The target is SdhE, an FAD assembly factor from Pseudomonadota.

Target sequence: MNDDVEIRKLKWRCRRGMRELDQLLERWLDTSWRQSGTADRATFLRLLDSEDDRLWKWFLGHEDAPDAELQSLIERIRTR

Starting binder, a nanobody numbered sequentially along its chain: QVQLVESGGGLVQAGGSLRLSCAASGFTVSSQTTYWYRQAPGKEREWVAAIRRGDGSTRYADSVKGRFTISRDNAKNTVYLQMNSLKPEDTAVYYCNVFLEIGPRDYGMYWGQGTQVTVSA

In silico complex, binder last:
Amino acid sequence: MNDDVEIRKLKWRCRRGMRELDQLLERWLDTSWRQSGTADRATFLRLLDSEDDRLWKWFLGHEDAPDAELQSLIERIRTR
Amino acid sequence: QVQLVESGGGLVQAGGSLRLSCAASGFTVSSQTTYWYRQAPGKEREWVAAIRRGDGSTRYADSVKGRFTISRDNAKNTVYLQMNSLKPEDTAVYYCNVFLEIGPRDYGMYWGQGTQVTVSA
């Protein structure tokens, strides 16, 4: 139940050295993580576990994410 | 300089149609996936449609499937959103968006200034 600590750890994982992507991930974490249900939080953790090359291709829209849950989350993160 | 300029918005009655344009400069539209988003007053910006770089395959939000069509004209370097069977809930500012490489491992997200669509009952 220590969301501030967990969010700080997750922010470290958002920092991939890819300036704009890092900002998208961090912004969603800051604005949406606390209001998210278990399924969305689990999907975000799967997203952060993905390799940088694939992650950025998904966010650029050059490649679809491997499942609908990841794809839907990516589209929502892009709005932030 | 990368720039996106939306146009074609306006006031239309429910059931009507509009075509939005997103004129791009500073990059070639066929080389980037282009998105349409929209934002109604007091709401979060939401994804509407996308057209993929290269092959031009398209994706749509469920709320607009069958009514909206995204397309592009490479000669004019422009992406379009054809909106048919418009509903009052489609009222929003519509934005086009790209996320593109601006240097080695350096990417920029670009938005246009938006075009207002208002659908009256």

Every structure and every effect on binding described here comes from computational prediction, not from measurement.

Q: Do I102->L and Y107->S, made together in the binder's CDR3, do anything to binding?

A: Yes, they are predicted to strengthen it, and this mutant becomes the working design. Position 102 has no steady target contact either way. Y107 lay against the target's W56 and L60, while the smaller serine keeps only W56. Binder M109 loses target L24, but binder R105 gains a hydrogen bond to the backbone of target R16, packing against M18 and a salt bridge with D52. The loop may have resettled, though neither edit can be credited alone.

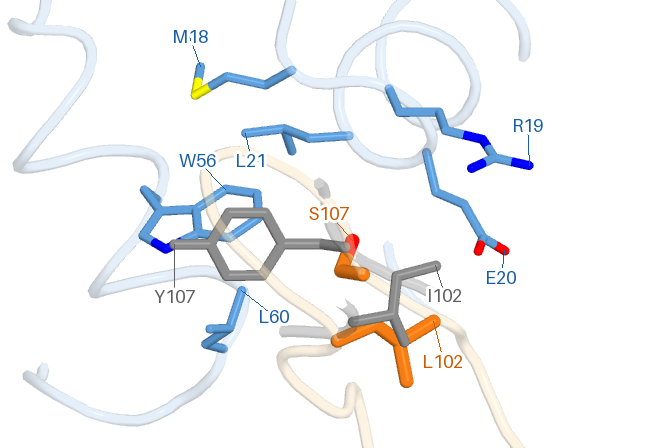
Y107->S and I102->L near the target's M18, R19, W56 and L60, with old side chains gray, new ones orange and target residues blue. These views use one predicted model apiece and draw its polar contacts as dashes; some don't hold up in repeat predictions, and the text doesn't count them.

Q: I need a binder at least as good as the working design. Does F99->M, in CDR3, clear that bar?

A: Yes, it is predicted to surpass it, and M99 is carried forward. Methionine keeps the ring's contacts with target E20, L24, F59 and L60 and adds L21, although binder M109 loses a backbone hydrogen bond to target E20. A flexible nonpolar chain probably fits this largely hydrophobic patch better than a rigid ring.

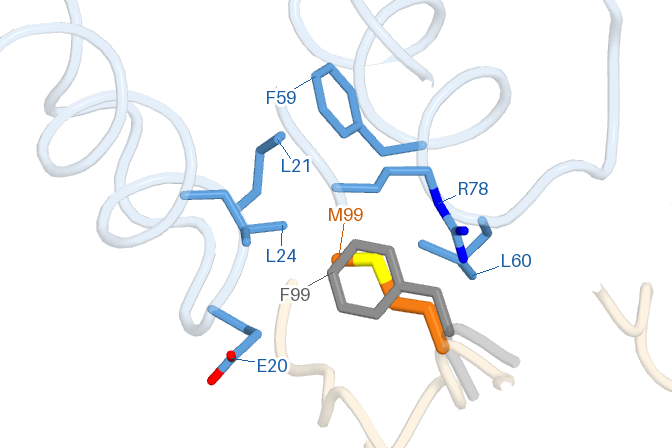
F99->M among the target's E20, L21, L24, F59 and L60.

Q: How does R59->Y, in CDR2, alter the interaction with the target?

A: The predicted interaction is greatly diminished, so R59 stays. Arginine forms salt bridges with target D64 and E75 and rests against Q71, whereas tyrosine only grazes D64. Binder M99 also loses target L24, and binder D106 its packing against target R19. Two acidic partners probably call for a positive charge that tyrosine cannot supply.

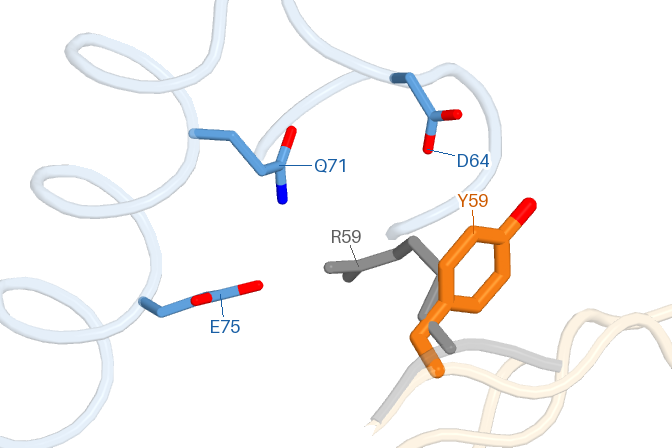
R59->Y beside the target's D64, Q71 and E75.

Q: Is T33->I, in CDR1, bad news for binding?

A: Yes, predicted binding suffers badly, and the edit is dropped. T33 sits against target G61 and hydrogen-bonds to its backbone. With isoleucine the binder cannot be placed reliably, so no new contacts can be read. The likely problem is replacing a hydroxyl with a larger nonpolar group beside exposed backbone.

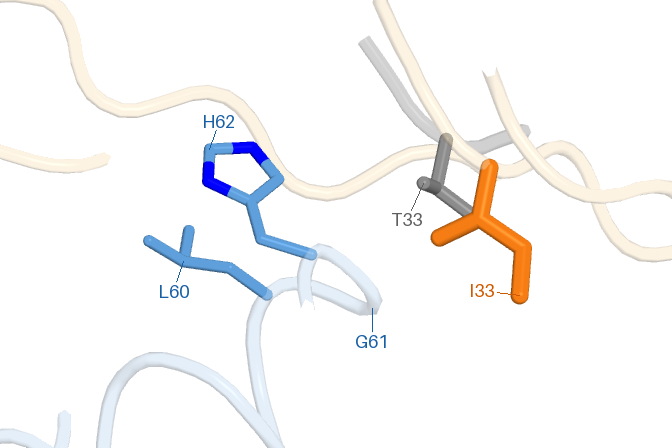
T33->I near the target's L60, G61 and H62.

Q: Do R52->L in CDR2 and M99->V in CDR3 have any effect on binding?

A: Yes, they are predicted to weaken it severely, and neither is kept. Binder R52 hydrogen-bonds to the backbone of target H62, which a leucine side chain cannot do. Valine may be too short for the patch around target L21, L24, F59 and L60 that methionine covers. The mutant has no dependable modelled arrangement, and the blame cannot be divided.

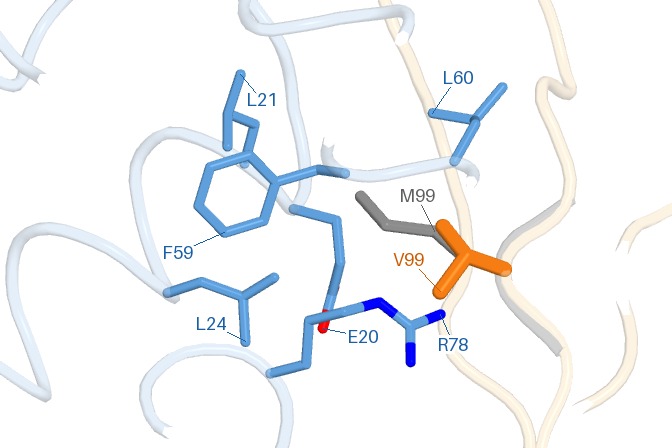
M99->V, laid onto the earlier design's pose, near the target's L21, L24, F59 and L60.

Q: Is the Y35->V mutant, edited in CDR1, at least as good as the working design?

A: No, it falls short in the prediction, so Y35 remains. The ring lies against target R78, which valine hardly reaches. Binder Y37 also loses its hydrogen bond to R78, and binder D106 its packing against target R19. The broad aromatic face may hold the arginine in position for other partners.

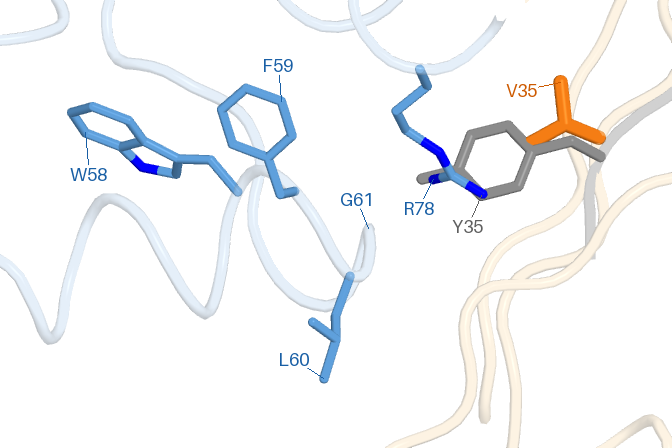
Y35->V near the target's F59, G61 and R78.

Q: What does E101->Y, in CDR3, do to the interaction?

A: It is predicted to diminish it sharply, and E101 is retained. Glutamate lies against target W56 and L60, but tyrosine keeps only W56. Farther away, binder E44 loses its salt bridge with target R80, and binder D106 stops packing against target R19. Although a ring might seem suited to these hydrophobic neighbours, its bulk may shift the whole binder.

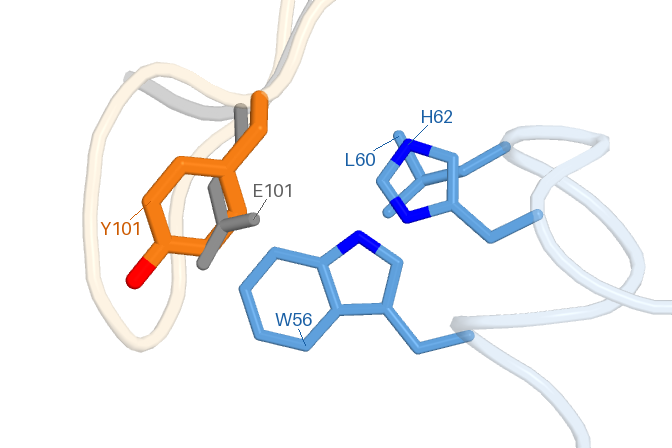
E101->Y beside the target's W56, L60 and H62.

Q: Are V98->I and G103->D, both in CDR3, bad news for binding?

A: Yes, predicted binding drops steeply, and both are discarded. Before and after, position 98 only brushes target R78 and position 103 only brushes target W56. Yet two framework links disappear: binder Y37's hydrogen bond to target R78 and binder E44's salt bridge with target R80. The local contacts do not explain this, and either edit could be responsible.

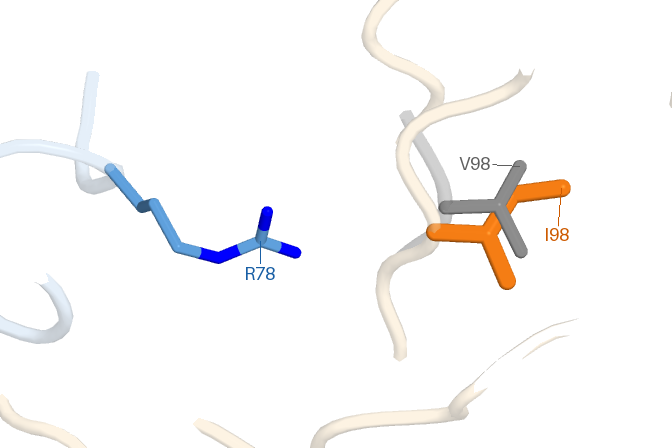
V98->I near the target's R78.

Q: Does pairing Y35->R in CDR1 with M99->G in CDR3 change binding at all?

A: Yes, it is predicted to weaken it greatly, so the working design stands. No trustworthy placement of the binder emerges. Arginine would put a positive charge where tyrosine lay against target R78, and glycine removes the side chain covering target L21, L24, F59 and L60. Both are plausible causes.

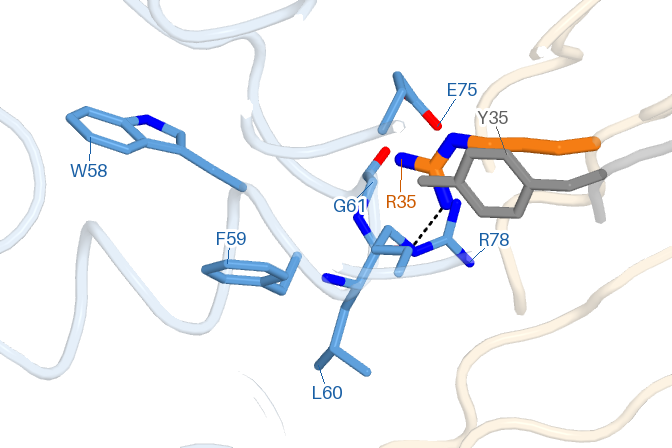
Y35->R near the target's F59, E75 and R78.

Q: Does G103->I, in CDR3, at least match the working design?

A: No, it is predicted to fall far short, and glycine stays. The faint contact with target W56 goes, as does binder D106's packing against target R19. Since position 103 hardly meets the target, a bulky, branched side chain may act by distorting the loop.

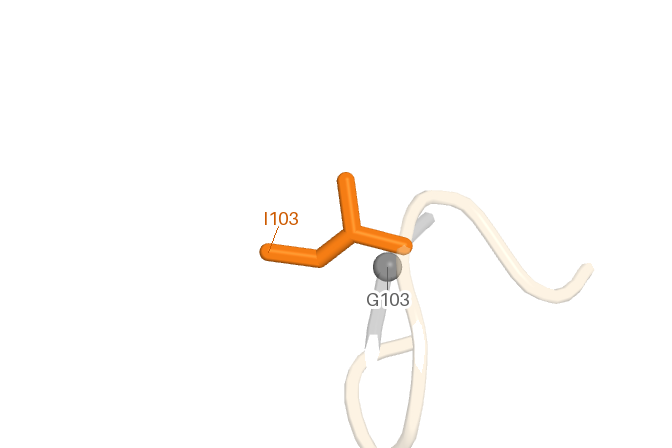
G103->I, with no target residue close enough to be drawn.

Q: How do R59->Y in CDR2 and N97->W in CDR3 together alter the interaction?

A: The modelled interaction is greatly diminished, and neither edit is adopted. Binder R59 bridged to target D64 and E75, and binder N97 hydrogen-bonded to target R78, but the mutant cannot be positioned with confidence. R59->Y was already very costly alone, so this says little about tryptophan at 97.

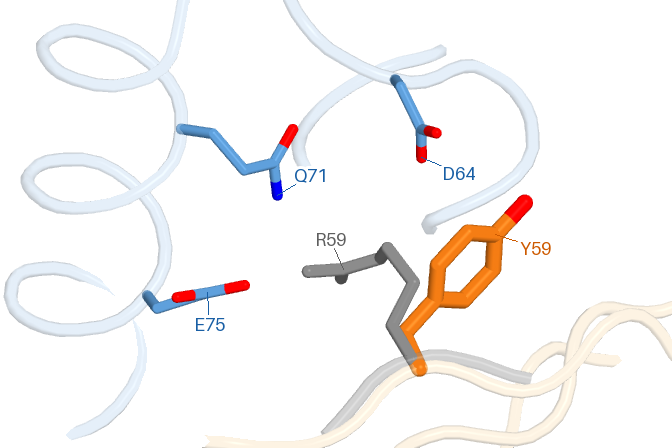
R59->Y, laid onto the earlier design's pose, beside the target's D64, Q71 and E75.

Q: Does S107->Y, which restores the starting CDR3 residue, hurt binding?

A: No, the prediction is about neutral, and S107 stays. Serine hydrogen-bonds to the backbone of target R19 and touches W56. Tyrosine gives up that bond but lies against target M18, W56 and L60, while binder M99 loses target E20 and binder E101 loses W56. The trades seem to cancel, which cautions against crediting serine alone for the earlier gain.

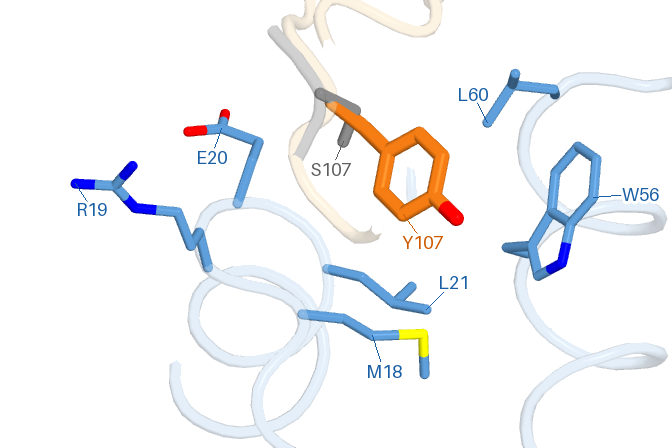
S107->Y among the target's M18, R19, W56 and L60.

Q: Does G103->A, in CDR3, do anything to binding?

A: Not really: it is predicted to be neutral, and the working design keeps glycine. Both residues just skim target W56. Set beside the isoleucine result, this suggests that the loop accepts a methyl group here but not a large, branched side chain.

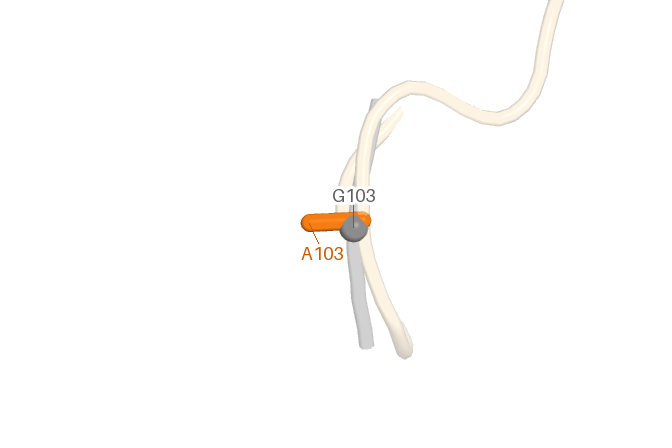
G103->A, with no target residue near enough to show.

Q: Can Q32->N, in CDR1, hold its own against the working design?

A: Yes, it is predicted to surpass it, and this mutant is the new working design. Glutamine only grazed target H62, and the shorter asparagine has no steady target contact. The contacts do not account for the gain.

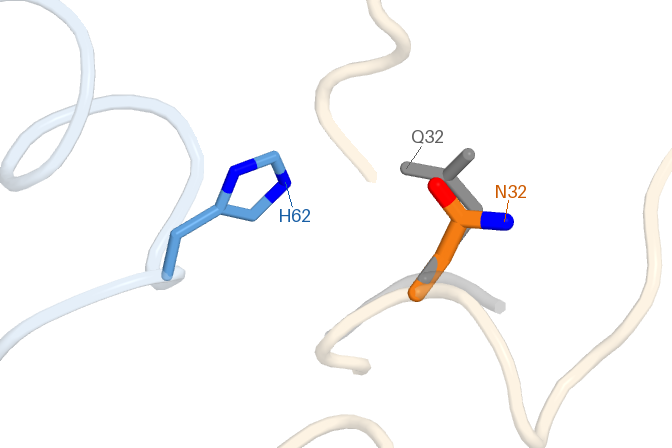
Q32->N near the target's H62.

Q: What happens to the interaction with R105->F, in CDR3?

A: It is predicted to be diminished, so R105 is kept. Phenylalanine preserves the packing against target M18 and the backbone-to-backbone hydrogen bond with R19, and adds W56. It loses the salt bridge with target D52 and the hydrogen bond to the backbone of R16. Extra nonpolar contact apparently cannot repay those polar links.

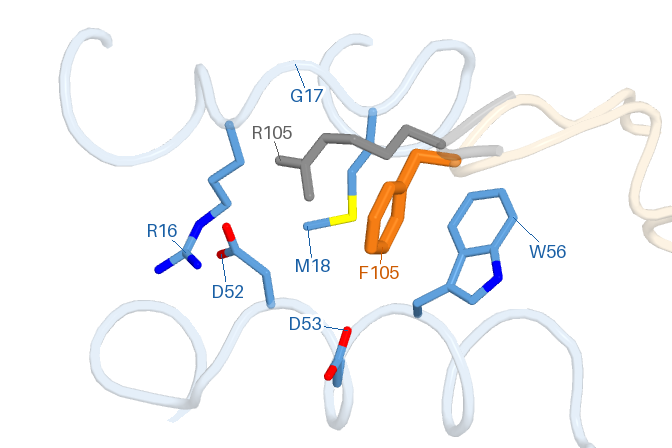
R105->F near the target's R16, M18, D52 and W56.

Q: Is R52->Y, in CDR2, bad news for binding?

A: Yes, predicted binding suffers, and arginine stays. In the working design, binder R52 hydrogen-bonds to the backbone of target G61 and H62, rests against E63 and forms a salt bridge with D64. Tyrosine meets only D64, by packing and a hydrogen bond. Binder R59 also loses its bridge to D64, though binder M109 gains target L24. This acidic loop seems to favor arginine's charge and multiple hydrogen-bond donors.

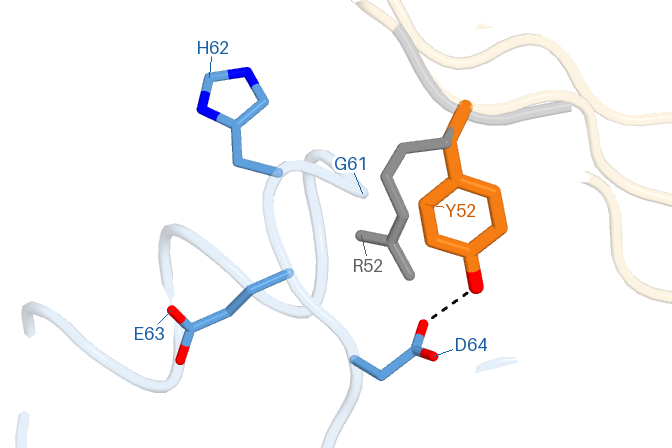
R52->Y beside the target's G61, H62, E63 and D64.

Q: Does S107->M, in CDR3, make any difference to binding?

A: Yes, it is predicted to weaken it, and the edit is set aside. Methionine lies against target E20, W56 and L60 but gives up serine's hydrogen bond to the R19 backbone. Binder M109 gains target L24, while binder M99 loses E20 and L24, and binder R105 loses its backbone bond with R19. Since tyrosine is tolerated, size alone is an unlikely cause, and the disturbed neighbours may matter more.

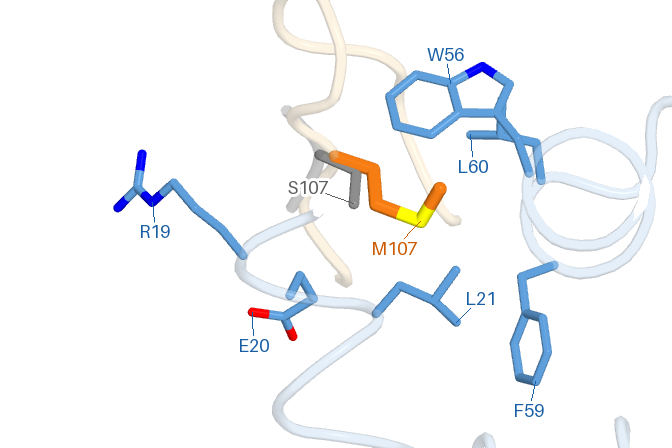
S107->M among the target's R19, E20, W56 and L60.

Q: Is M99->Y, in CDR3, at least as good as the working design?

A: No, it is predicted to fall far short, so methionine stays. Tyrosine keeps target E20, F59 and L60 and hydrogen-bonds to the backbone of L21, but loses L24. Binder R105 loses its backbone bond with target R19 and its salt bridge with D52, and binder D106 its packing against R19. A rigid ring with a polar tip may push the rest of the loop out of place.

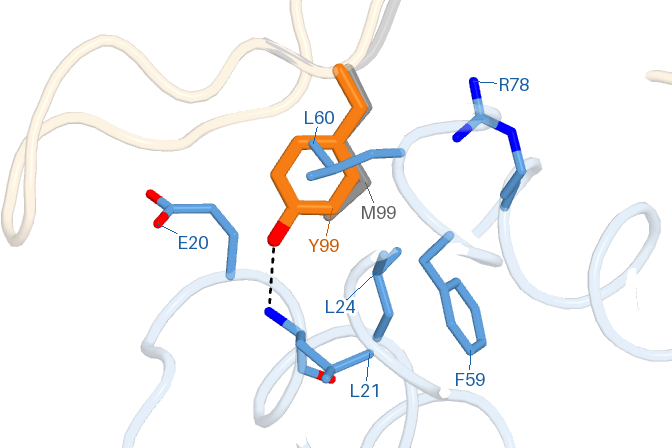
M99->Y among the target's E20, L21, L24, F59 and L60.

The best design overall carries Q32->N, F99->M, I102->L and Y107->S. It is predicted to bind far better than the starting nanobody, with a confidently modelled interface.

Final sequence: QVQLVESGGGLVQAGGSLRLSCAASGFTVSSNTTYWYRQAPGKEREWVAAIRRGDGSTRYADSVKGRFTISRDNAKNTVYLQMNSLKPEDTAVYYCNVMLELGPRDSGMYWGQGTQVTVSA

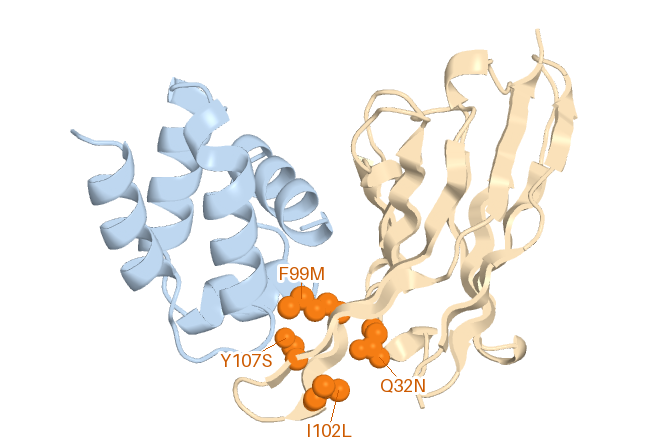
The whole final complex, with the target pale blue, the binder pale orange and the side chains that differ from the start as orange spheres.

Against this target, the predictions favor a flexible nonpolar side chain at binder position 99 for the patch formed by target L24, F59 and L60. Methionine does better than either ring tried. They also favor three binder arginines: R52 for the target's G61 to D64 loop, R59 for target D64 and E75, and R105 for target D52 and the R16 backbone. An aromatic replacement lowers predicted binding at each.

Binder position 33 seems to need a small hydrogen-bonding side chain for target G61, and position 35 a broad ring against target R78. Binder Y37 and N97 also hydrogen-bond to R78, and binder E44 and D106 pair with target R80 and R19, though none of these four was edited alone.

In CDR3, the predictions accept serine or tyrosine at 107 and glycine or alanine at 103, and disfavor methionine at 107, tyrosine at 101 and isoleucine at 103. They prefer asparagine to glutamine at CDR1 position 32, for no evident reason. Above all, they argue against trading a salt bridge or backbone hydrogen bond for nonpolar bulk, and against edits that loosen contacts elsewhere in the interface.